# Shaping a nanobody against a Prevotella disiens antitoxin

The target is the antitoxin component of a toxin-antitoxin system from Prevotella disiens, possibly just one domain of it.

Target sequence: MNIEYKNIELDKKRINDLASKVALMLEDEGVEGNEALAVLGCTSAFEMFYLATLKHVSPSEFYVLYNKILNTFYDESCVKLLKLENKQNNKKGGEQ

The site is mostly helical, mixing charged side chains with exposed leucines, and takes in an adjoining loop.

Starting nanobody: EVQLQASGGGLVQAGGSLRLSCAASGSGYDVKYMAWYRQSPGKERELVAKSKSIFKEYADSVKGRFTISNDAAKNTVDLQMNSLKPEDTAVYYCNALVKSKDPGSNERLSVWGQGTQVTVSS

Structure prediction before any mutation:
Amino acid sequence: MNIEYKNIELDKKRINDLASKVALMLEDEGVEGNEALAVLGCTSAFEMFYLATLKHVSPSEFYVLYNKILNTFYDESCVKLLKLENKQNNKKGGEQ
Amino acid sequence: EVQLQASGGGLVQAGGSLRLSCAASGSGYDVKYMAWYRQSPGKERELVAKSKSIFKEYADSVKGRFTISNDAAKNTVDLQMNSLKPEDTAVYYCNALVKSKDPGSNERLSVWGQGTQVTVSS
């Protein structure tokens, strides 16, 4: 499934796989909680301005795209966490 | 102090399946993530899979065949290994990154379990 906005198509599976690597790398660096959010937010802000400069457009166009991306994955993460909690609650105590 | 106990290894025919399980026990630390590594004779230990909640990373050689899952309430991590190949033969090690619960400490430790042998015959 892909994210589309103004003829831009993104591969959600590829993005999820890369995001997992980033999240786990932050743990290895000892970066967690609010600091992890700040690092990711700072990185996202810099990328939006870089892309706007590269494309000669207002940063607001990439801010709108970023918010669509963020909302999509926020909703997806909520669903994944609910499914994970349901599987753990429904298990009888596995063969672990 | 945290200790890891791994189980589930063994001998299986190519194309078969095995499920490895690992449980973390002890107090004073929070488990940040859990992982499986493997080591074949004469090779360096390599990552197989790593998991923190919904975040999962796999080695390219096992994608689509292996599935890592964790249960944060039990501090366990499992590795479901399907479509096993002779190349998957190795000693498999459970690993966890843990952080001290002490408010004044930033101590983080990489903890390793004893290996479990997985042998895949032709």

Numbering is sequential along each chain, not by an antibody scheme. All structures and effects here are computed, and none has been confirmed by experiment.

Each mutant is made from, and compared with, the reference: the best design so far. Its mutations carry forward only if it becomes the new reference. Mutated residues always belong to the binder, and the residues they contact belong to the target.

## CDR2 and its neighbours on the helices

Q: Lys50 touches Leu24 and forms a salt bridge with Asp28, while Phe55 rests on Ser20 and Ala23. What follows from lysine 50 to aspartate with phenylalanine 55 to tyrosine?

A: Predicted binding is greatly reduced, with no reliable pose. Aspartate may repel the target's Asp28, though the tyrosine could also contribute.

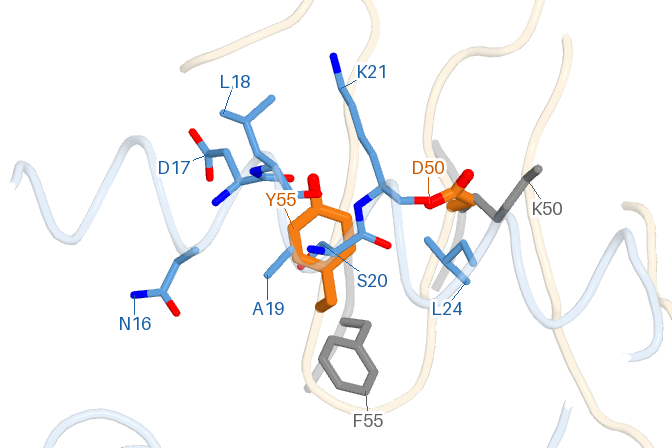
Lysine 50 to aspartate and phenylalanine 55 to tyrosine, overlaid on the reference pose near target Ser20 and Leu24, with old side chains gray, new ones orange and target residues blue. Dashes in these pictures mark polar contacts in a single prediction; the description keeps to bonds found in a majority of the models.

Q: Lys56 makes a backbone hydrogen bond to Ser20, and Glu57 touches Lys21. How does lysine 56 to glutamate with glutamate 57 to histidine fare?

A: Predicted affinity is higher, making this the reference. Glu56 keeps the backbone bond, while His57 hydrogen-bonds to Asp17 and lies against Asp17, Ser20 and Lys21. The binder's Tyr58 and Lys63 also engage Asp17, and its Asp71 pairs with Lys91. Removing an acid near the target's Asp17 plausibly lets the loop settle closer.

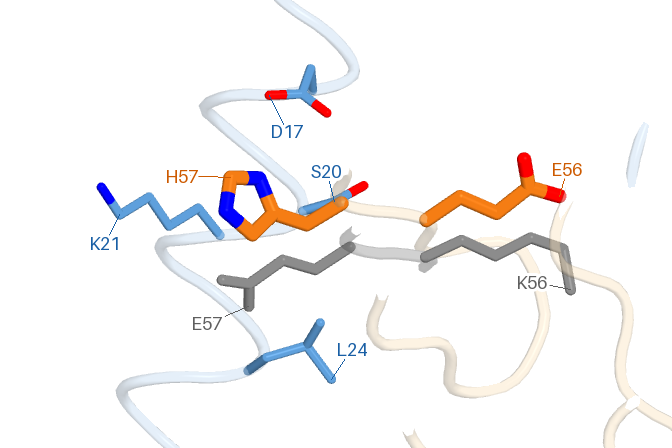
Lysine 56 to glutamate and glutamate 57 to histidine beside target Asp17, Ser20 and Lys21.

Q: Lys50 pairs with Asp28, His57 with Asp17, and Arg108 with Glu27 and Glu32. What about lysine 50 to isoleucine, histidine 57 to tryptophan and arginine 108 to leucine?

A: The combination is predicted to be severely damaging, and its placement is uncertain. Greasier side chains probably leave the target's acids poorly partnered.

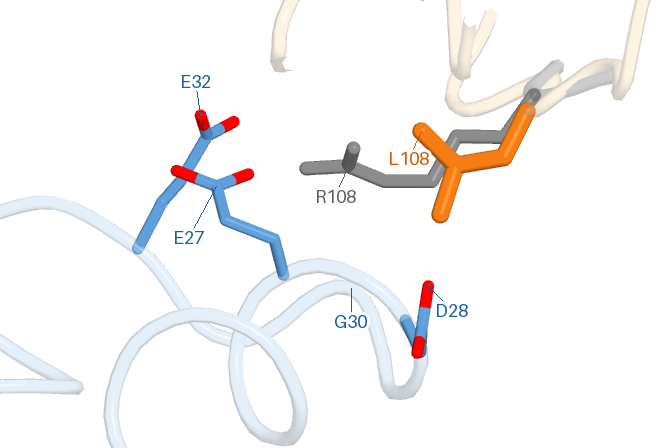
Arginine 108 to leucine, overlaid on the reference pose near target Glu27 and Glu32.

Q: Lys52 pairs with Glu27, Glu56 bonds to Ser20, and His57 to Asp17. What comes of lysine 52 to arginine, glutamate 56 to lysine and histidine 57 to glutamate?

A: The mutant is inferior by the score. Arg52 keeps the salt bridge, but Glu57 touches only Lys21, and the binder's Tyr58 and Lys63 release Asp17. Undoing the earlier pair is the likely cost.

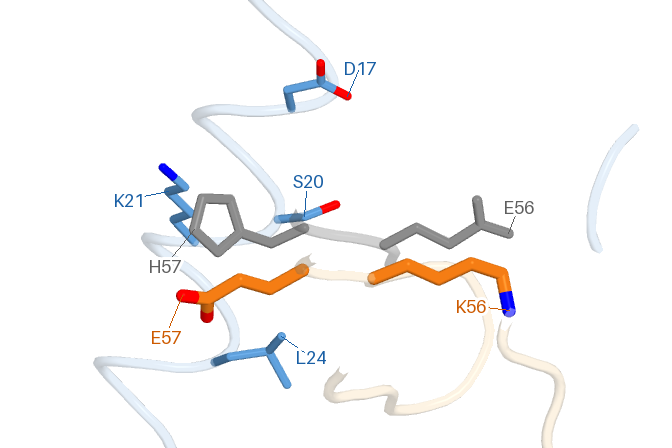
Glutamate 56 to lysine and histidine 57 to glutamate near target Asp17, Ser20 and Lys21.

Q: Ile54 nestles against Ser77, Lys80 and Leu81, and Phe55 against Ser20 and Ala23. What happens with isoleucine 54 to alanine and phenylalanine 55 to methionine?

A: Predicted affinity is much lower, and no dependable complex emerges. Alanine may be too short to fill the space between the helices.

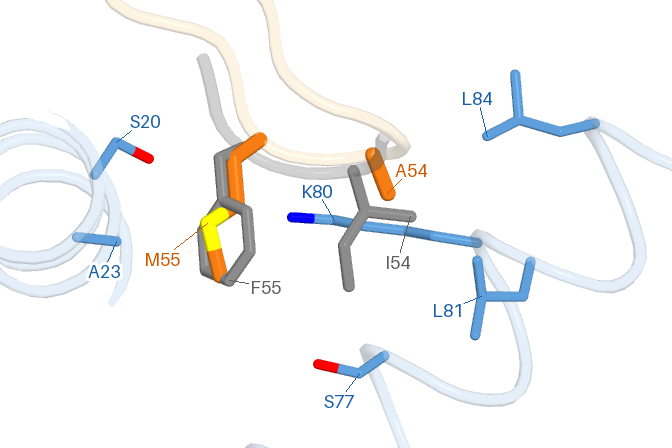
Isoleucine 54 to alanine and phenylalanine 55 to methionine near target Ala23, Ser77 and Leu81.

Q: Glu56 and His57 meet Ser20, His57 also holds Asp17, and Leu97 touches Glu27. What of glutamate 56 to lysine, histidine 57 to glutamate and leucine 97 to glutamine?

A: Predicted binding is reduced. The bonds to the target's Asp17 disappear again, and Gln97 finds no lasting partner. Either loss could matter.

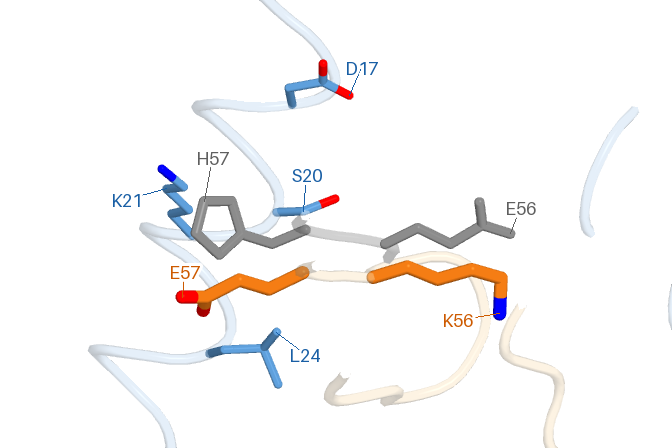
Glutamate 56 to lysine and histidine 57 to glutamate beside target Asp17 and Ser20.

Q: With Ile54 against Leu81 and His57 against Asp17, how does isoleucine 54 to serine with histidine 57 to tryptophan compare?

A: It is far inferior by the score and cannot be placed reliably. Serine gives up nonpolar bulk, and tryptophan may crowd the helix.

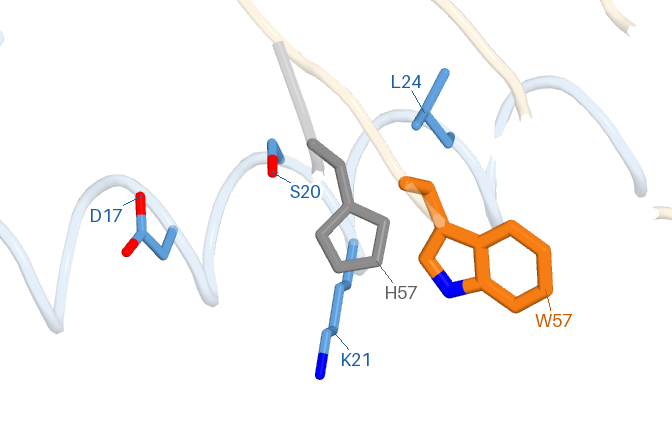
Histidine 57 to tryptophan near target Asp17, Ser20 and Lys21.

## The acidic patch and adjoining helices

Q: Lys32 touches Glu27 and pairs with Glu32, while Ser51 grazes Leu24. What results from lysine 32 to asparagine with serine 51 to tyrosine?

A: Predicted binding is sharply reduced, leaving the pose unresolved. The lost charge or tyrosine's bulk could be responsible.

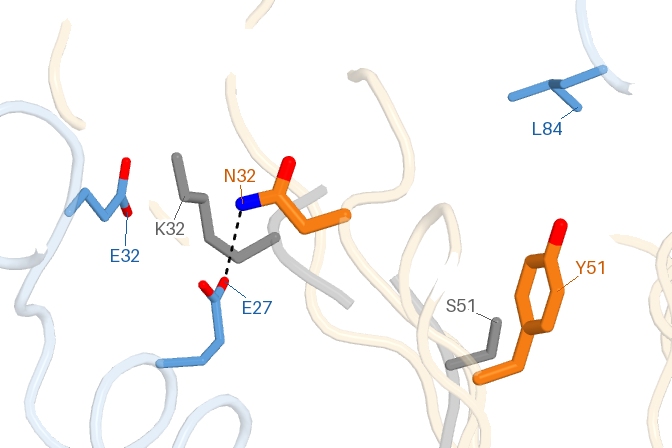
Lysine 32 to asparagine and serine 51 to tyrosine, with target Glu27, Glu32 and Leu84.

Q: Lys52 forms a salt bridge with Glu27, and Lys99 with Glu32. What is expected of lysine 52 to arginine with lysine 99 to asparagine?

A: They are predicted to be highly damaging, with no trustworthy pose. Arg52 keeps its bridge in an earlier mutant, so suspicion leans toward the charge lost at 99.

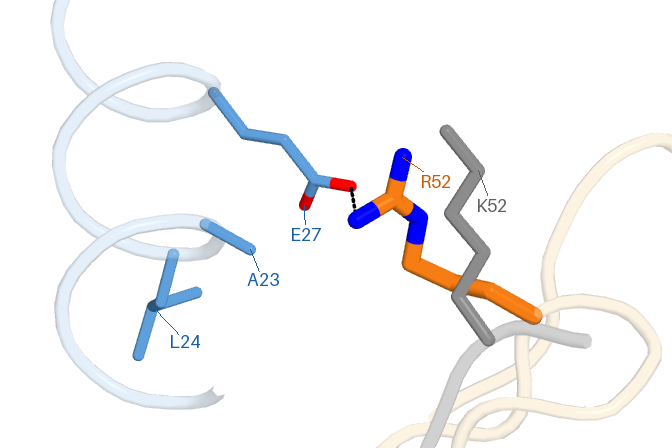
Lysine 52 to arginine near target Leu24 and Glu27.

Q: Ser53 brushes Leu81 and Leu84, next to Ile54 on Ser77, Lys80 and Leu81. What about serine 53 to alanine with isoleucine 54 to leucine?

A: Predicted affinity is far lower, and the binder's position is uncertain. The contacts offer no explanation, though isoleucine's particular branching may matter.

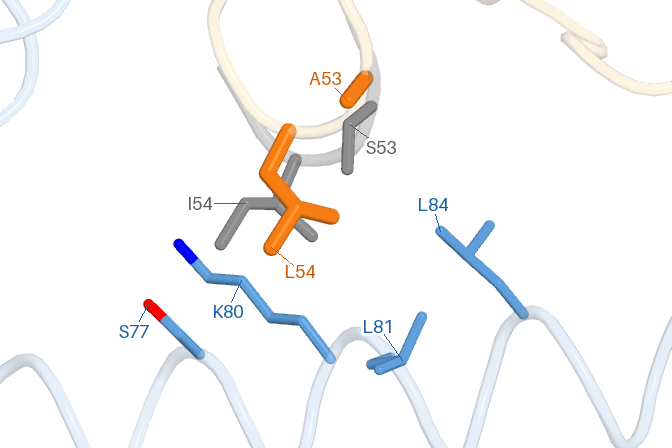
Serine 53 to alanine and isoleucine 54 to leucine near target Ser77, Leu81 and Leu84.

Q: Lys52 and Leu97 both meet Glu27, while Ser110 has no regular partner. How do lysine 52 to alanine, leucine 97 to histidine and serine 110 to histidine fare?

A: The trio is predicted to be advantageous and becomes the reference. His97 hydrogen-bonds to the Glu27 backbone, Ala52 grazes Leu24, and His110 brushes Asp28. The binder's Lys32 now also pairs with Glu27 and its Phe55 reaches Leu24, although its Lys50 loses the Asp28 bridge. The new hydrogen bond may help, but no mutation is tested alone.

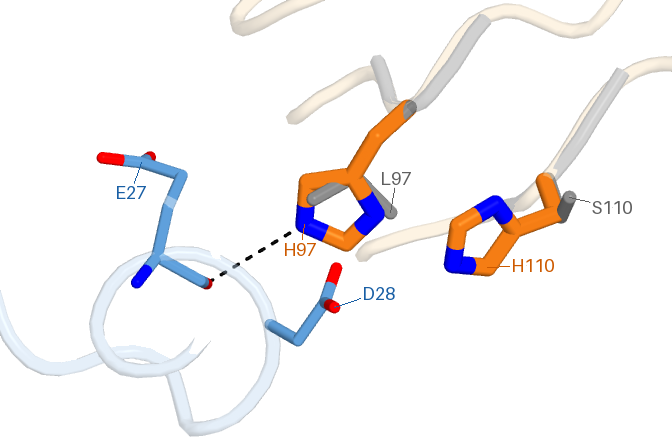
Leucine 97 to histidine and serine 110 to histidine beside target Glu27 and Asp28.

Q: Tyr33 covers Leu24 and Glu27 and hydrogen-bonds to Asp28, while Arg108 bridges Glu27 and Glu32. What follows from tyrosine 33 to tryptophan with arginine 108 to leucine?

A: Predicted binding is greatly reduced, without a convincing pose. Both a hydroxyl and a positive charge go, probably depriving the target's acids of partners.

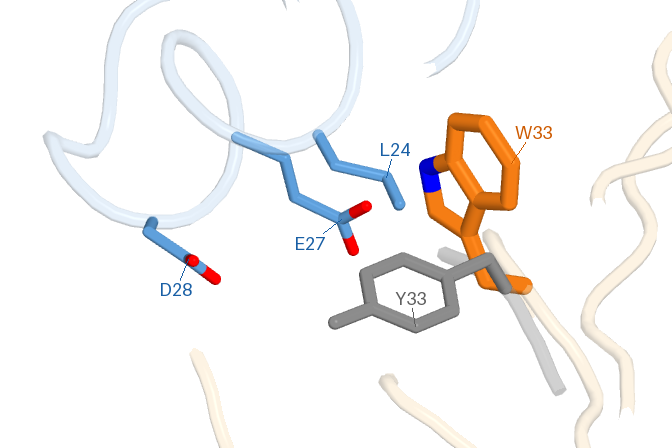
Tyrosine 33 to tryptophan near target Leu24, Glu27 and Asp28.

## Along the CDR2 edge

Q: Ile54 lies against Leu81, and His57 bonds to Asp17. What comes of isoleucine 54 to glutamine with histidine 57 to tyrosine?

A: The mutant is far inferior by the score, and its docking is unclear. Glutamine may be too polar for this spot, or tyrosine too long.

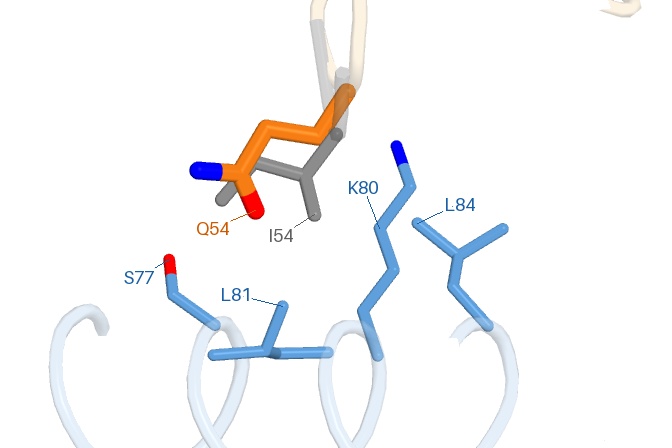
Isoleucine 54 to glutamine near target Ser77, Lys80 and Leu81.

Q: Phe55 spans Ser20, Ala23 and Leu24, and Glu56 bonds to Ser20. What about phenylalanine 55 to isoleucine with glutamate 56 to leucine?

A: Predicted affinity is much lower. Leu56 keeps the backbone bond, but Ile55 misses Ala23, the binder's His57 lies less snugly, and its Tyr58 releases Asp17. The strand seems to shift.

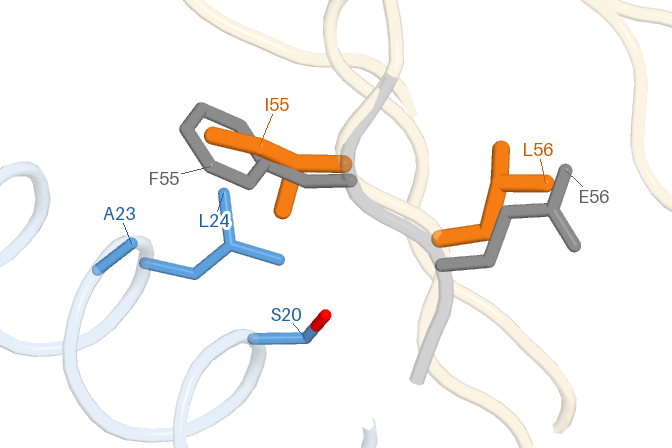
Phenylalanine 55 to isoleucine and glutamate 56 to leucine beside target Ser20, Ala23 and Leu24.

Q: Tyr58 makes a backbone bond to Asp17, and Arg108 holds Glu27, Gly30 and Glu32. What happens with tyrosine 58 to histidine and arginine 108 to histidine?

A: The pair is predicted to be very damaging, with no settled pose. Shorter and mostly uncharged, histidine probably cannot replace arginine's salt bridges.

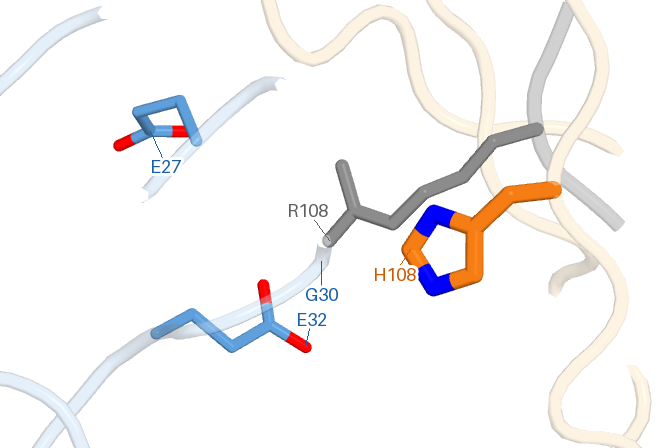
Arginine 108 to histidine near target Glu27, Gly30 and Glu32.

Q: Lys32 bridges Glu27 and Glu32, while Phe55 covers Ala23 and Leu24. How does lysine 32 to asparagine with phenylalanine 55 to lysine compare?

A: Predicted binding is steeply reduced, and no firm arrangement appears. Charge leaves an acidic patch and arrives at a largely nonpolar one, both plausible penalties.

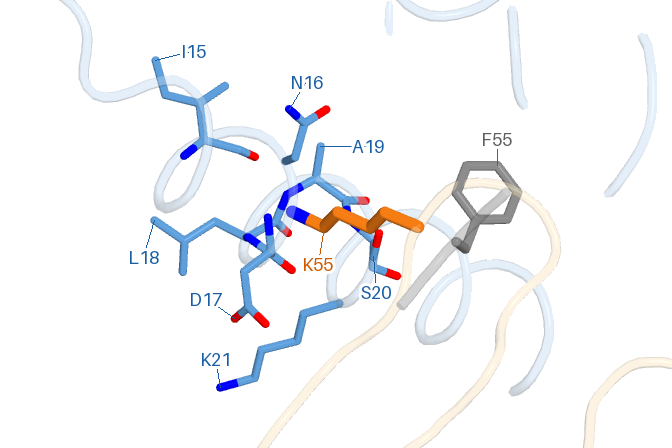
Phenylalanine 55 to lysine, overlaid on the reference pose near target Asp17, Ser20 and Lys21.

Q: From those same contacts, what results from lysine 32 to arginine with phenylalanine 55 to leucine?

A: This mutant is superior by the score and takes over as the reference. Arg32 keeps both salt bridges, and Leu55 still meets Ser20, Ala23 and Leu24. The unchanged partners leave the gain unexplained, though a finer fit is possible.

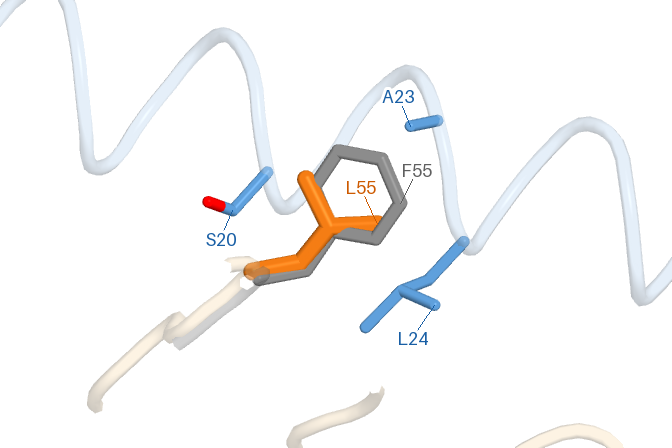
Phenylalanine 55 to leucine beside target Ser20, Ala23 and Leu24.

Q: Ser53 skims Leu81 and Leu84, and Glu56 bonds to Ser20. What of serine 53 to leucine with glutamate 56 to lysine?

A: Predicted affinity is lower. Leu53 settles against Leu84 and Lys56 keeps the backbone bond, but the binder's Leu55 leaves Ala23. Added bulk may displace the loop.

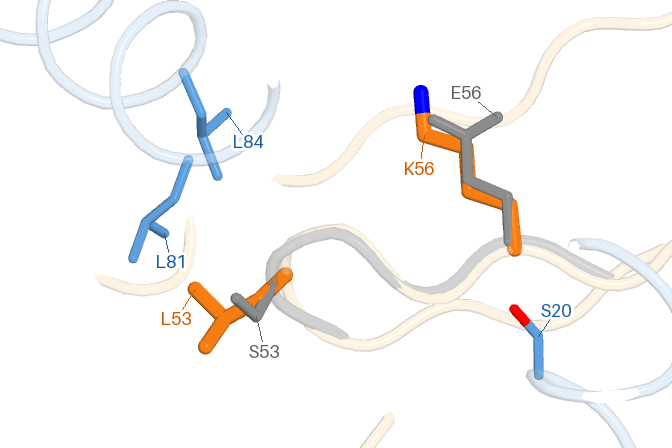
Serine 53 to leucine and glutamate 56 to lysine near target Ser20, Leu81 and Leu84.

Q: Leu55, Glu56 and His57 line the helix from Asp17 to Leu24. What follows from leucine 55 to phenylalanine, glutamate 56 to lysine and histidine 57 to glutamine?

A: Predicted binding is greatly reduced. Phe55 and Lys56 keep the existing contacts, but Gln57 touches only Lys21. The binder's Tyr58 releases Asp17 and its His97 loosens from Glu27, losses that probably outweigh its restored Lys50 bridge to Asp28.

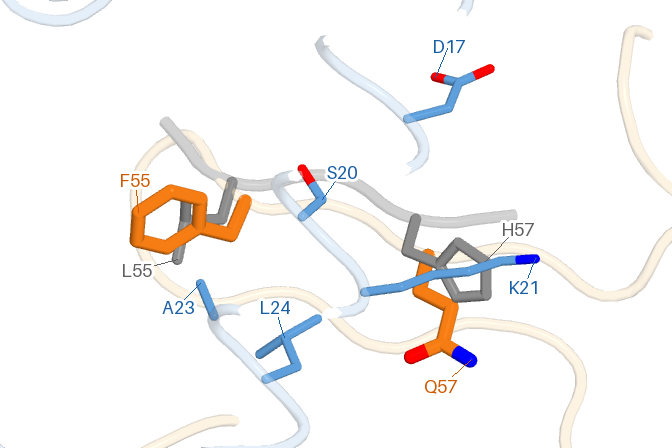
Leucine 55 to phenylalanine and histidine 57 to glutamine near target Asp17, Lys21 and Leu24.

## The whole interface

The best design is the mutant that introduces Arg32 and Leu55, carrying forward Ala52, Glu56, His57, His97 and His110. It is far superior to the start by the score, and its interface is predicted with confidence.

Final nanobody: EVQLQASGGGLVQAGGSLRLSCAASGSGYDVRYMAWYRQSPGKERELVAKSASILEHYADSVKGRFTISNDAAKNTVDLQMNSLKPEDTAVYYCNAHVKSKDPGSNERLHVWGQGTQVTVSS

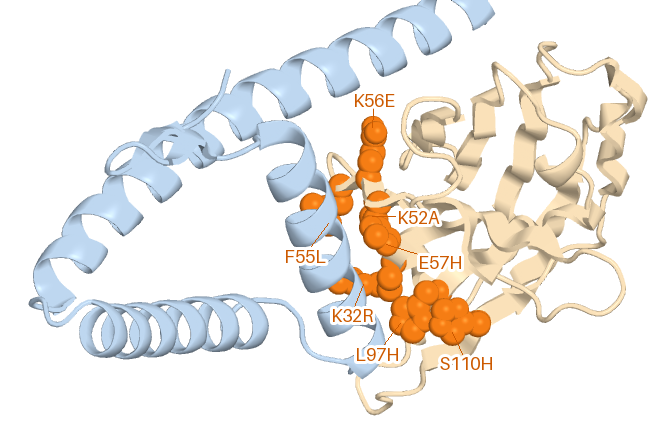
The final complex, with the target pale blue, the binder pale orange and side chains that differ from the start as orange spheres.

Because mutations come in groups, preferences at single positions are inferences. The predictions favor positive side chains at binder positions 32, 99 and 108, facing the target's Glu27 and Glu32. Beside them, the binder's Tyr33 and His97 supply hydrogen bonds to Asp28 and the Glu27 backbone, while position 52 can do without its charge.

They also favor nonpolar side chains of particular shape: the binder's Ile54 against Ser77, Lys80 and Leu81, and its Leu55 over Ser20, Ala23 and Leu24. At the target's Asp17, the preferred arrangement is binder His57 alongside Glu56, supported by Tyr58 and Lys63.

The predictions argue against neutralizing positions 32, 99 or 108, replacing Ile54 or His57, and crowding positions 51 or 53, since every mutant that does so falls below its reference.